# A nanobody interface with the VHS1009 protein

The target was the VHS1009 protein: MLNQKWRELIKKHTGEDVKAFTVGDNQLLVKVSDMFQGLNVMGFFTEQGKTIDVREDGLLITLD

The starting nanobody, numbered sequentially along its chain, was: EVQLVESGGGLVQPGGSLRLSCAASGRISSFRLLAWYRQAPGKGRELVAGIFPRNIKMYADSVKGRFTISRDNAKNTLYLQMNSLRPEDTAVYYCAAYRPPRPGFFYFRLDDMNYWGQGTLVTVSS

Folding the sequences together gives this model.
Amino acid sequence: MLNQKWRELIKKHTGEDVKAFTVGDNQLLVKVSDMFQGLNVMGFFTEQGKTIDVREDGLLITLD
Amino acid sequence: EVQLVESGGGLVQPGGSLRLSCAASGRISSFRLLAWYRQAPGKGRELVAGIFPRNIKMYADSVKGRFTISRDNAKNTLYLQMNSLRPEDTAVYYCAAYRPPRPGFFYFRLDDMNYWGQGTLVTVSS
């Protein structure tokens, strides 16, 4: 599943084991357990030029 | 080497505001993460707010809605605007900067910041 592929990729590059859910056609909602994990996930996606919306329910990543 | 120097700390009453500044001796646009940490007496350092390229920001739950991180790349300065201050915000505040060891690599631990300021004391008390 697409969210499982993203979870594995996040784990590979950041070491973080996160929950992730596809949203619509091109977004991923990443649930983080603390600010430290959040910063690592944000760092991973910002290095790839992705847009991130920081919400109360997680990090909403636009994948393009 | 980049040096970071915090300023703007002081004594303030609960409900008050302070703006912290962190002047850098080098180009802050080269860092992938700029952050404010704080350390209250007898406690460990905690991450308060971070700012990534394109002004993507993250805040600790304890400060959301009250604190705003920002930066001015032309002035090489990082800011923390602190509103509605509470006694629990009393701490030494540190600015910090992170540059990953290579492009596309981002693996971050709490103590991995490359550069730290010396700190500025904020006291919130009646």
């Amino acid at each position: 599943m697409l969210n499982q592929k993203w979870r594995e990729l996040i784990k590979k590059h950041t070491g973080e084991d996160v929950k992730a859910f596809t949203v619509g056609d091109n977004q991923l909602l990443v649930k983080v357990s603390d600010m430290f994990q959040g910063l690592n996930v944000m760092g991973f996606f910002t290095e790839q030029g992705k847009t991130i919306d920081v919400r109360e329910d997680g990090l909403l990543i636009t994948l393009d | 080497e980049v040096q970071l120097v915090e300023s703007g700390g002081g004594l303030v009453q609960p409900g008050g505001s302070l703006r912290l500044s962190c002047a850098a001796s080098g180009r802050i646009s080269s860092f992938r993460l700029l952050a404010w940490y704080r350390q209250a007496p007898g406690k460990g350092r905690e991450l308060v707010a971070g700012i990534f390229p394109r002004n993507i920001k993250m805040y600790a739950d304890s400060v959301k809605g009250r604190f705003t991180i920002s930066r001015d790349n032309a002035k090489n300065t990082l800011y923390l605007q602190m509103n509605s201050l509470r006694p629990e915000d009393t701490a030494v505040y540190y600015c910090a900067a992170y540059r990953p060891p290579r492009p596309g690599f981002f693996y971050f631990r709490l103590d991995d910041m490359n550069y730290w300021g010396q700190g500025t004391l904020v006291t919130v008390s009646s």

All complexes were modeled, and all binding outcomes were predicted rather than measured.

## CDR3 and the target's helices

The first variant carried Y107S, replacing a CDR3 tyrosine that lay against target Thr14 and Gly15. With this mutation, the binder was predicted to rank above the starting design, and Ser107 was kept. The serine still touched Thr14 and hydrogen-bonded to its backbone. Binder Phe105 and the backbone of Phe106 engaged target His13, while binder Gly104 lost its hydrogen bond to target Glu47. The smaller side chain may have let the loop settle closer to His13.

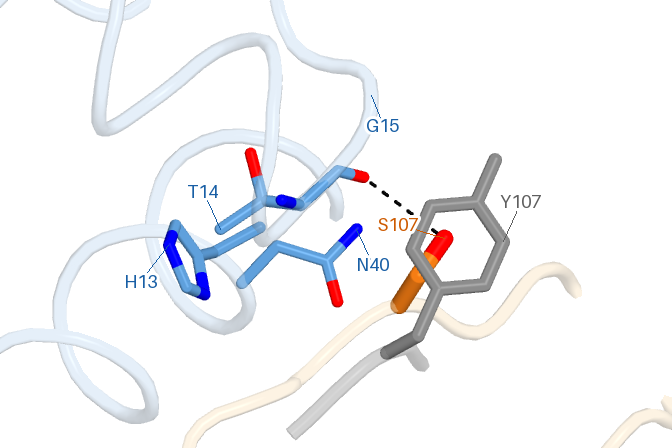
Y107S, with the old side chain in gray, the new one in orange, and target His13, Thr14, Gly15 and Asn40 in blue. The close-ups each come from a single predicted structure, whose polar contacts are dashed; the text counts only contacts that most of the models share.

F106Y added a hydroxyl to a CDR3 residue that rested on target Asn40 and Gly43 and shared a backbone hydrogen bond with His13. The computed verdict was a loss against the best design so far, and Phe106 stayed. The variant could not be placed reliably on the target, so no contacts explained the result.

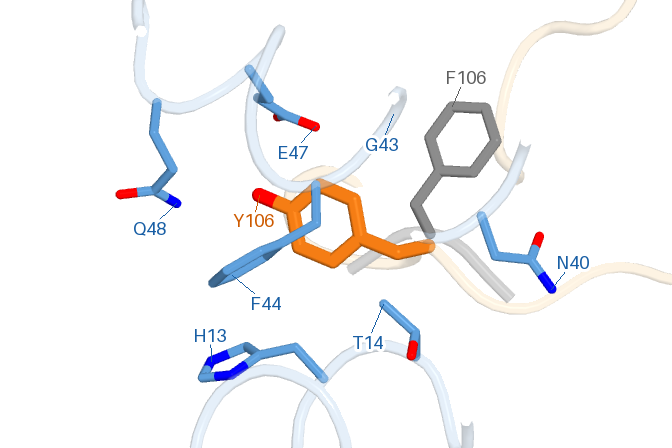
F106Y near target His13, Asn40, Gly43 and Glu47.

F108L removed a CDR3 ring that contacted target Phe36, Leu39 and Asn40. This variant was expected to bind about as well as the best design so far and was not adopted. Leucine kept the backbone hydrogen bond to Asn40 but packed only against Phe36. A new salt bridge between binder Arg109 and target Glu16 may have offset the reduced packing.

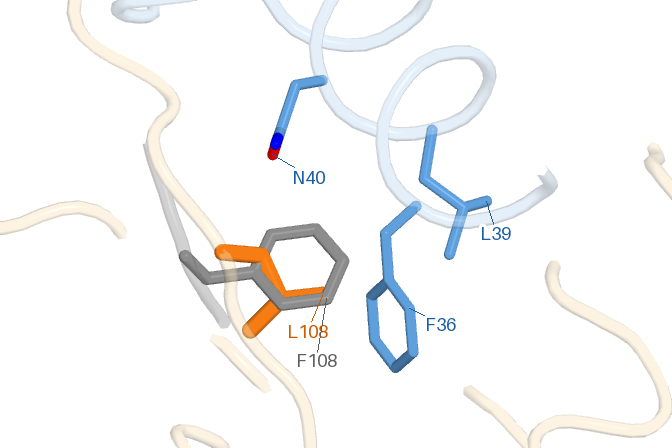
F108L beside target Phe36, Leu39 and Asn40.

## Around target Glu47 and His13

In CDR1, R32G removed an arginine that formed a salt bridge with target Glu47. The variant showed essentially unchanged binding in the model, and Arg32 was retained. Glycine made no lasting contact, but binder Gly104 and Phe106 engaged Glu47, and binder Arg54 reached target Gly49. These contacts may have compensated for the missing charge pair.

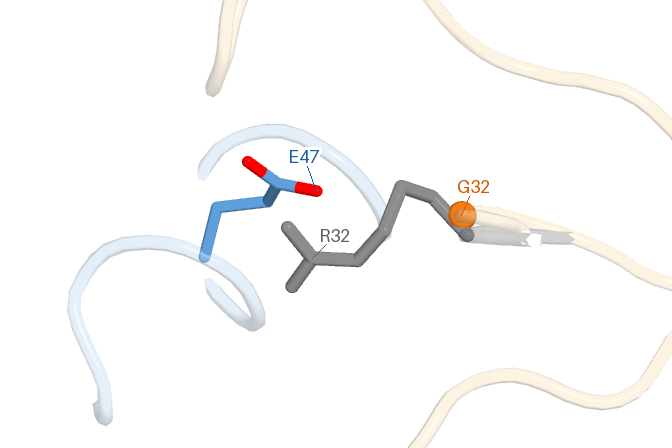
R32G opposite target Glu47.

G104D put an acidic side chain on a CDR3 residue whose backbone hydrogen-bonded to target His13. With it, the binder ranked far below the best design so far in predicted binding. No dependable pose emerged. Glycine permits backbone angles that are difficult for other residues, so aspartate may have strained the loop, or its charge may have been repelled by target Glu47.

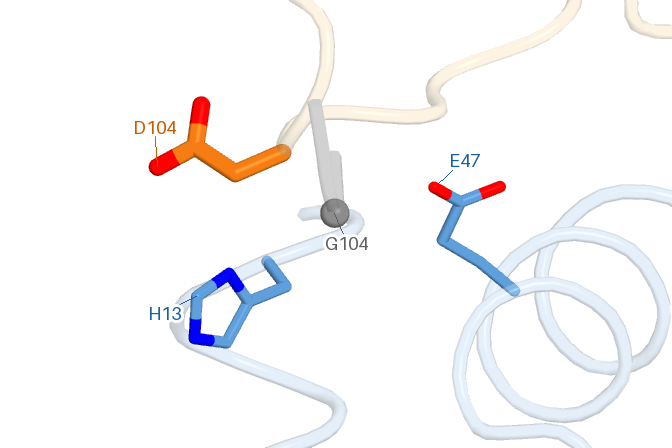
G104D with target His13 and Glu47.

## CDR2 and the surface around target Leu39

K57A shortened a CDR2 lysine that only grazed target Met42 and Val54. The prediction was a gain, and Ala57 joined Ser107 in the best design so far. Alanine touched the same residues just as lightly, while binder Arg109 gained a salt bridge to target Glu16. The local contacts did not explain the improvement, although removing a long, charged side chain beside nonpolar residues may have helped.

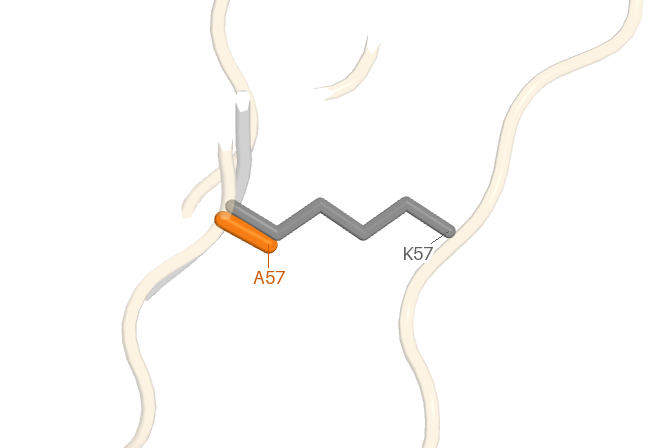
K57A, with no target residue close enough to be drawn.

F108Y added a hydroxyl to the binder ring lying against target Phe36, Leu39 and Asn40. This variant was expected to bind far less tightly than the best design so far, and its position on the target was uncertain. Since leucine had been tolerated, the site probably accepted a smaller nonpolar group more readily than a longer one with a polar tip.

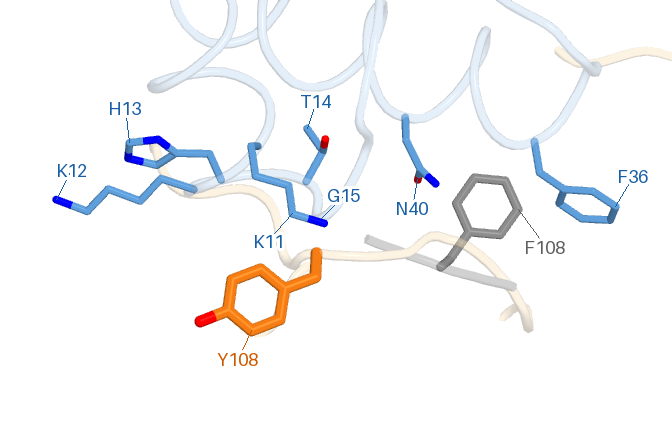
F108Y laid onto the earlier design's pose, near target Lys11 through Gly15, Phe36 and Asn40.

G50S introduced a side chain at a CDR2 position in marginal contact with target Met35 and Leu39. The variant showed much poorer predicted binding and was set aside. It gave no trustworthy complex to inspect, but even serine may have crowded the neighboring binder residues that covered this nonpolar patch.

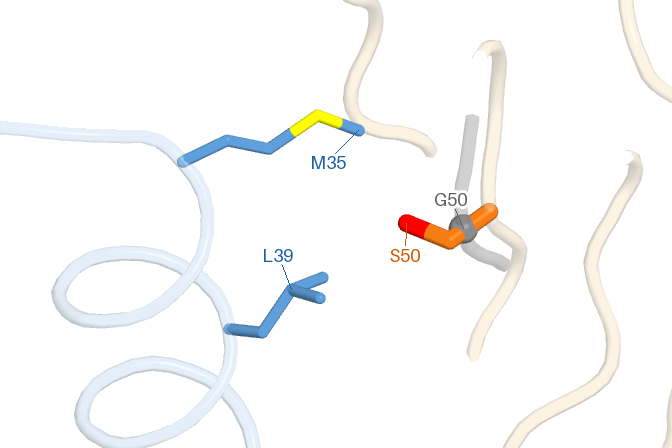
G50S near target Met35 and Leu39.

F106V exchanged the binder ring over target Asn40 and Gly43 for a short, branched side chain. With valine, the binder was predicted to fall far below the best design so far, and its pose was unresolved. A glycine in a helix leaves a flat surface that an aromatic ring can cover, and valine probably lacked the reach to cover Gly43.

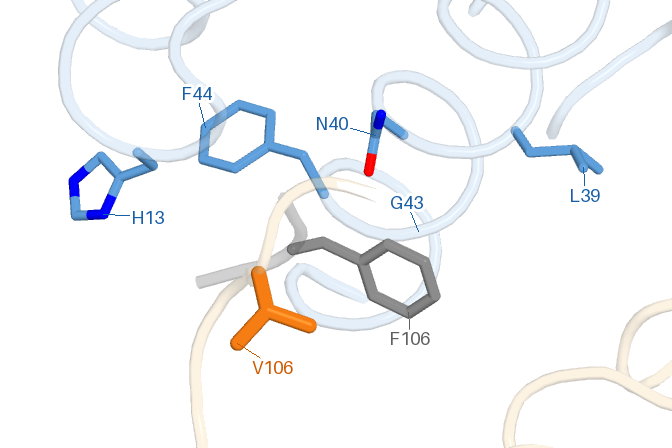
F106V with target His13, Leu39, Asn40, Gly43 and Phe44.

L33F enlarged a CDR1 leucine that touched target Leu39. The computed verdict was a large loss. Phenylalanine still contacted Leu39 and gained no new partner, so the contacts alone gave no explanation. The rigid ring may have fitted poorly in a space suited to leucine.

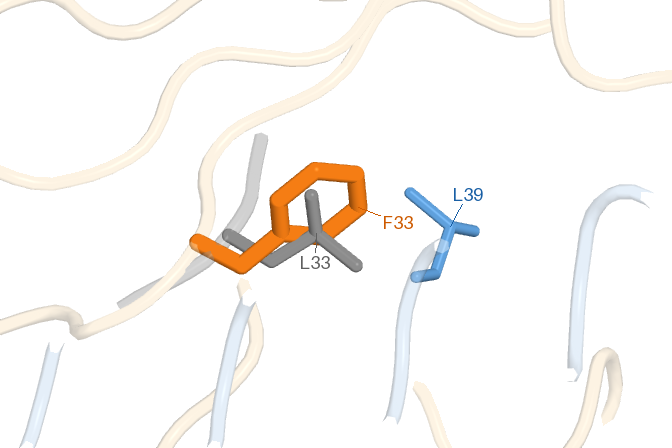
L33F beside target Leu39.

A57L enlarged the binder alanine at the fringe of target Met42 and Val54. The variant was expected to bind much more weakly than the best design so far, and no reliable arrangement was found. Both lysine and leucine had now fared worse than alanine, suggesting that small size mattered more here than hydrophobicity.

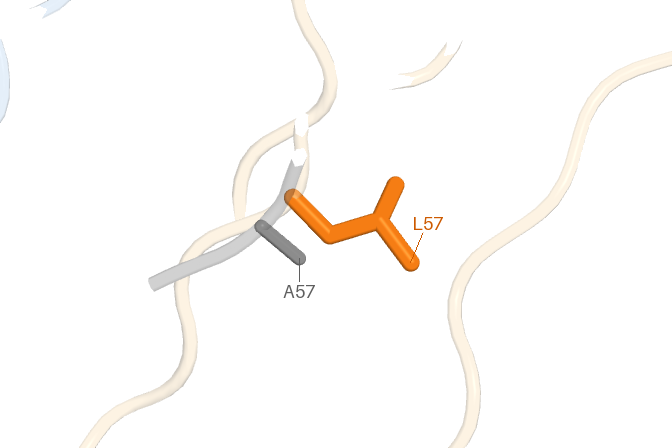
A57L, with no target residue within drawing distance.

## Polar contacts at target Glu47 and Thr14

R32K changed the binder arginine paired with target Glu47 to another basic residue. Modeled binding was about the same, and arginine again stayed. Lysine preserved both the packing and the salt bridge. Because glycine had also been tolerated, this charge pair probably contributed little net binding energy.

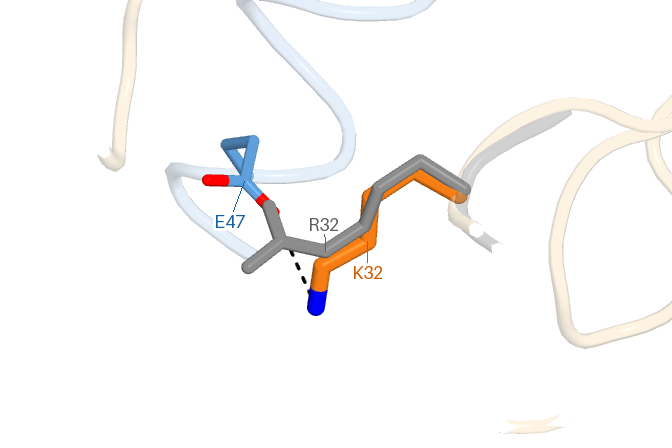
R32K opposite target Glu47.

F106Y was tried again, now in the design carrying Ala57, where binder Phe106 still lay on target Asn40 and Gly43 and bonded to the His13 backbone. With tyrosine, the binder was predicted to rank above the best design so far, and the mutation was kept. Tyr106 preserved those contacts and added packing and a hydrogen bond with target Glu47, a plausible source of the gain. Binder Ser107 traded its hydrogen bond to target Thr14 for a backbone bond to Asn40. Binder Arg109 replaced Leu110 against target Phe36, and binder Met58 left target Leu39.

Only K57A distinguished this variant from the earlier F106Y variant. The hydroxyl's value therefore appeared to depend on the rest of the binder, perhaps through how CDR3 was seated.

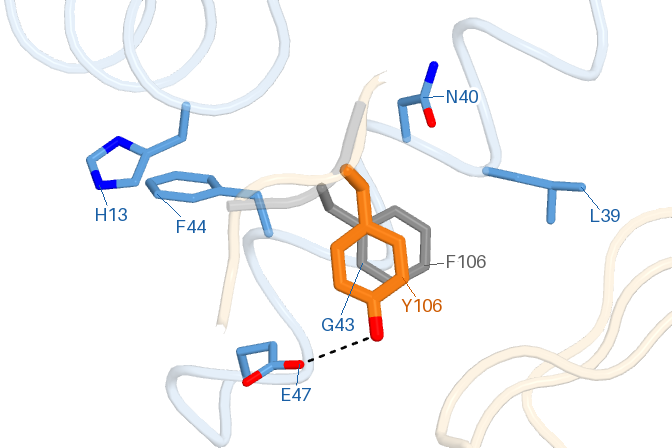
F106Y among target His13, Leu39, Asn40, Gly43, Phe44 and Glu47.

S107Y restored the original tyrosine where the binder's serine touched target Thr14 and made a backbone hydrogen bond to Asn40. The prediction was a large loss, with no well-defined pose. Together with the first variant, this suggested that a bulky ring here kept CDR3 from fitting closely.

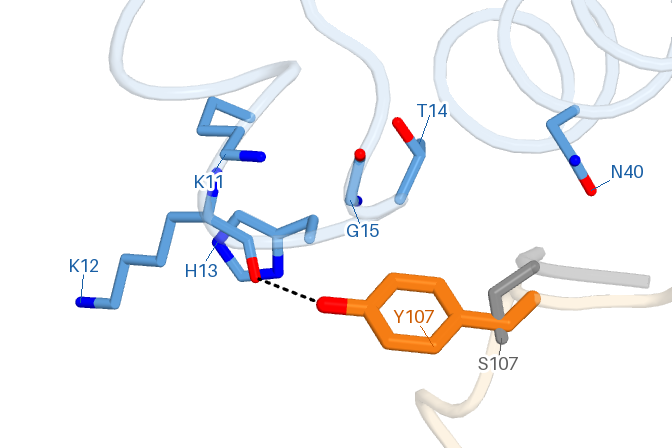
S107Y near target Lys11 through Gly15 and Asn40.

## Packing along target Phe36, Met42 and Thr46

F52L replaced a CDR2 ring spanning target Leu39, Met42, Gly43 and Thr46. This variant was expected to bind far less tightly than the best design so far. Leucine no longer reached Thr46, and binder Arg32 lost its hydrogen bond to that residue's backbone. Binder Tyr106 and Ser107 also lost contacts with target Asn40. Although new contacts formed elsewhere, the broad ring seemed to support an arrangement that leucine could not maintain.

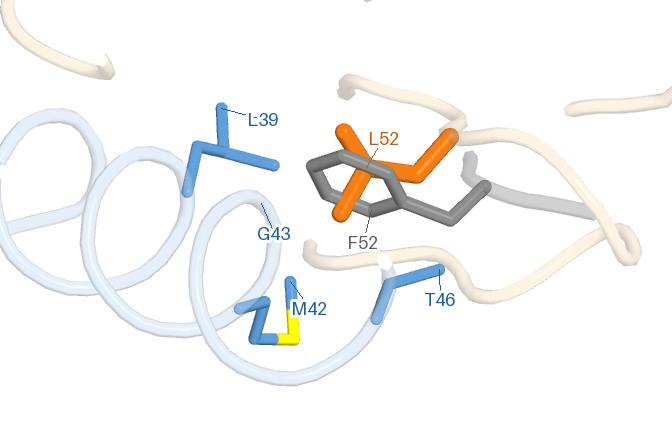
F52L against target Leu39, Met42, Gly43 and Thr46.

F108W enlarged the binder ring that met target Phe36, Leu39 and Asn40. The variant showed much poorer computed binding and could not be positioned with confidence. As with tyrosine, the likely difficulty was a site with little room for anything larger than phenylalanine.

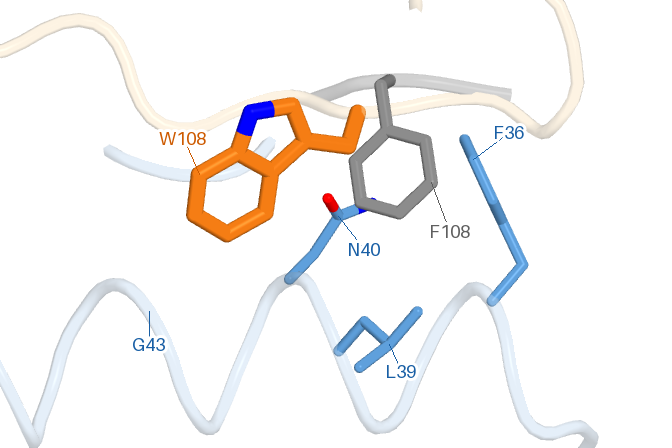
F108W with target Phe36, Leu39, Asn40 and Gly43.

I56W placed tryptophan at a CDR2 position that contacted target Ile52. With it, the binder was predicted to rank far below the best design so far. Tryptophan kept that contact and reached target Met42 and Thr46, but binder Arg32 and Phe52 lost their hold on Thr46. Binder Ser107 also switched its hydrogen bonding from target Asn40 back to Thr14. The larger ring may have displaced interactions more useful than those it added.

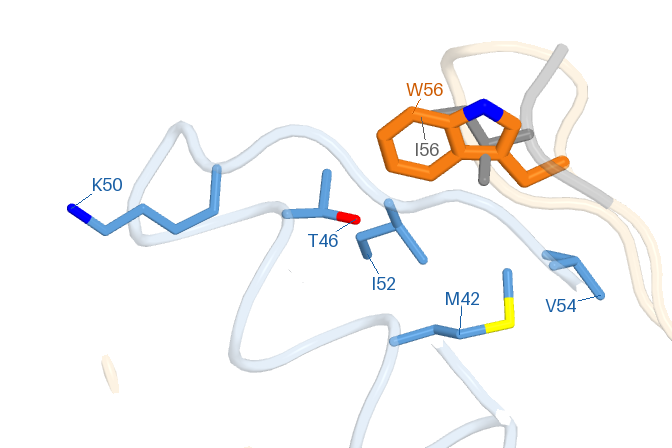
I56W near target Met42, Thr46, Lys50, Ile52 and Val54.

## The interface as a whole

The best design overall carried K57A+F106Y+Y107S. It ranked far above the starting nanobody in predicted binding, and its interface was modeled with moderate confidence.

Its sequence was: EVQLVESGGGLVQPGGSLRLSCAASGRISSFRLLAWYRQAPGKGRELVAGIFPRNIAMYADSVKGRFTISRDNAKNTLYLQMNSLRPEDTAVYYCAAYRPPRPGFYSFRLDDMNYWGQGTLVTVSS

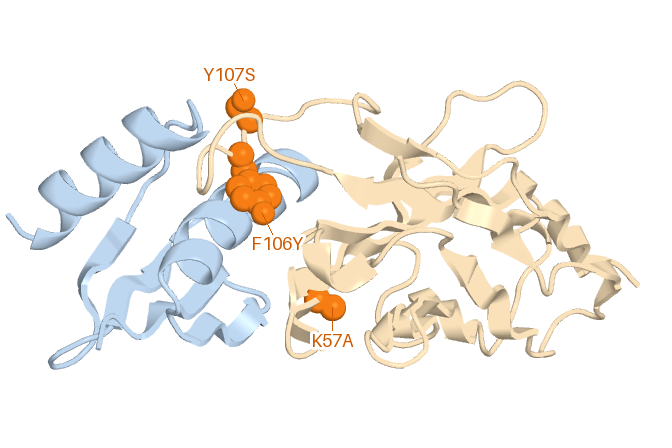
The final complex, with the target in pale blue, the binder in pale orange and the side chains that differ from the start as orange spheres.

The predictions favored a binder that covered the target's helical surface from Met35 to Glu47 with closely fitted aromatic side chains. Binder Phe52 spanned target Leu39, Met42, Gly43 and Thr46. Position 106 called for a ring over target Asn40 and Gly43, with tyrosine preferred only once binder Ala57 was present. Position 108 accepted phenylalanine or leucine against target Phe36. Binder Leu47 and Met58 added nonpolar contacts, and Lys64 and Arg109 formed salt bridges, but none of these was varied.

Around this core, the predictions favored small binder residues: Gly50, Ala57, Gly104 and Ser107. A positive charge at position 32 appeared optional. The changes they disfavored were enlarging those small residues, shrinking the rings at 52 or 106 to aliphatic side chains, placing bulky aromatics at 33 or 56, and going beyond the size of phenylalanine at 108.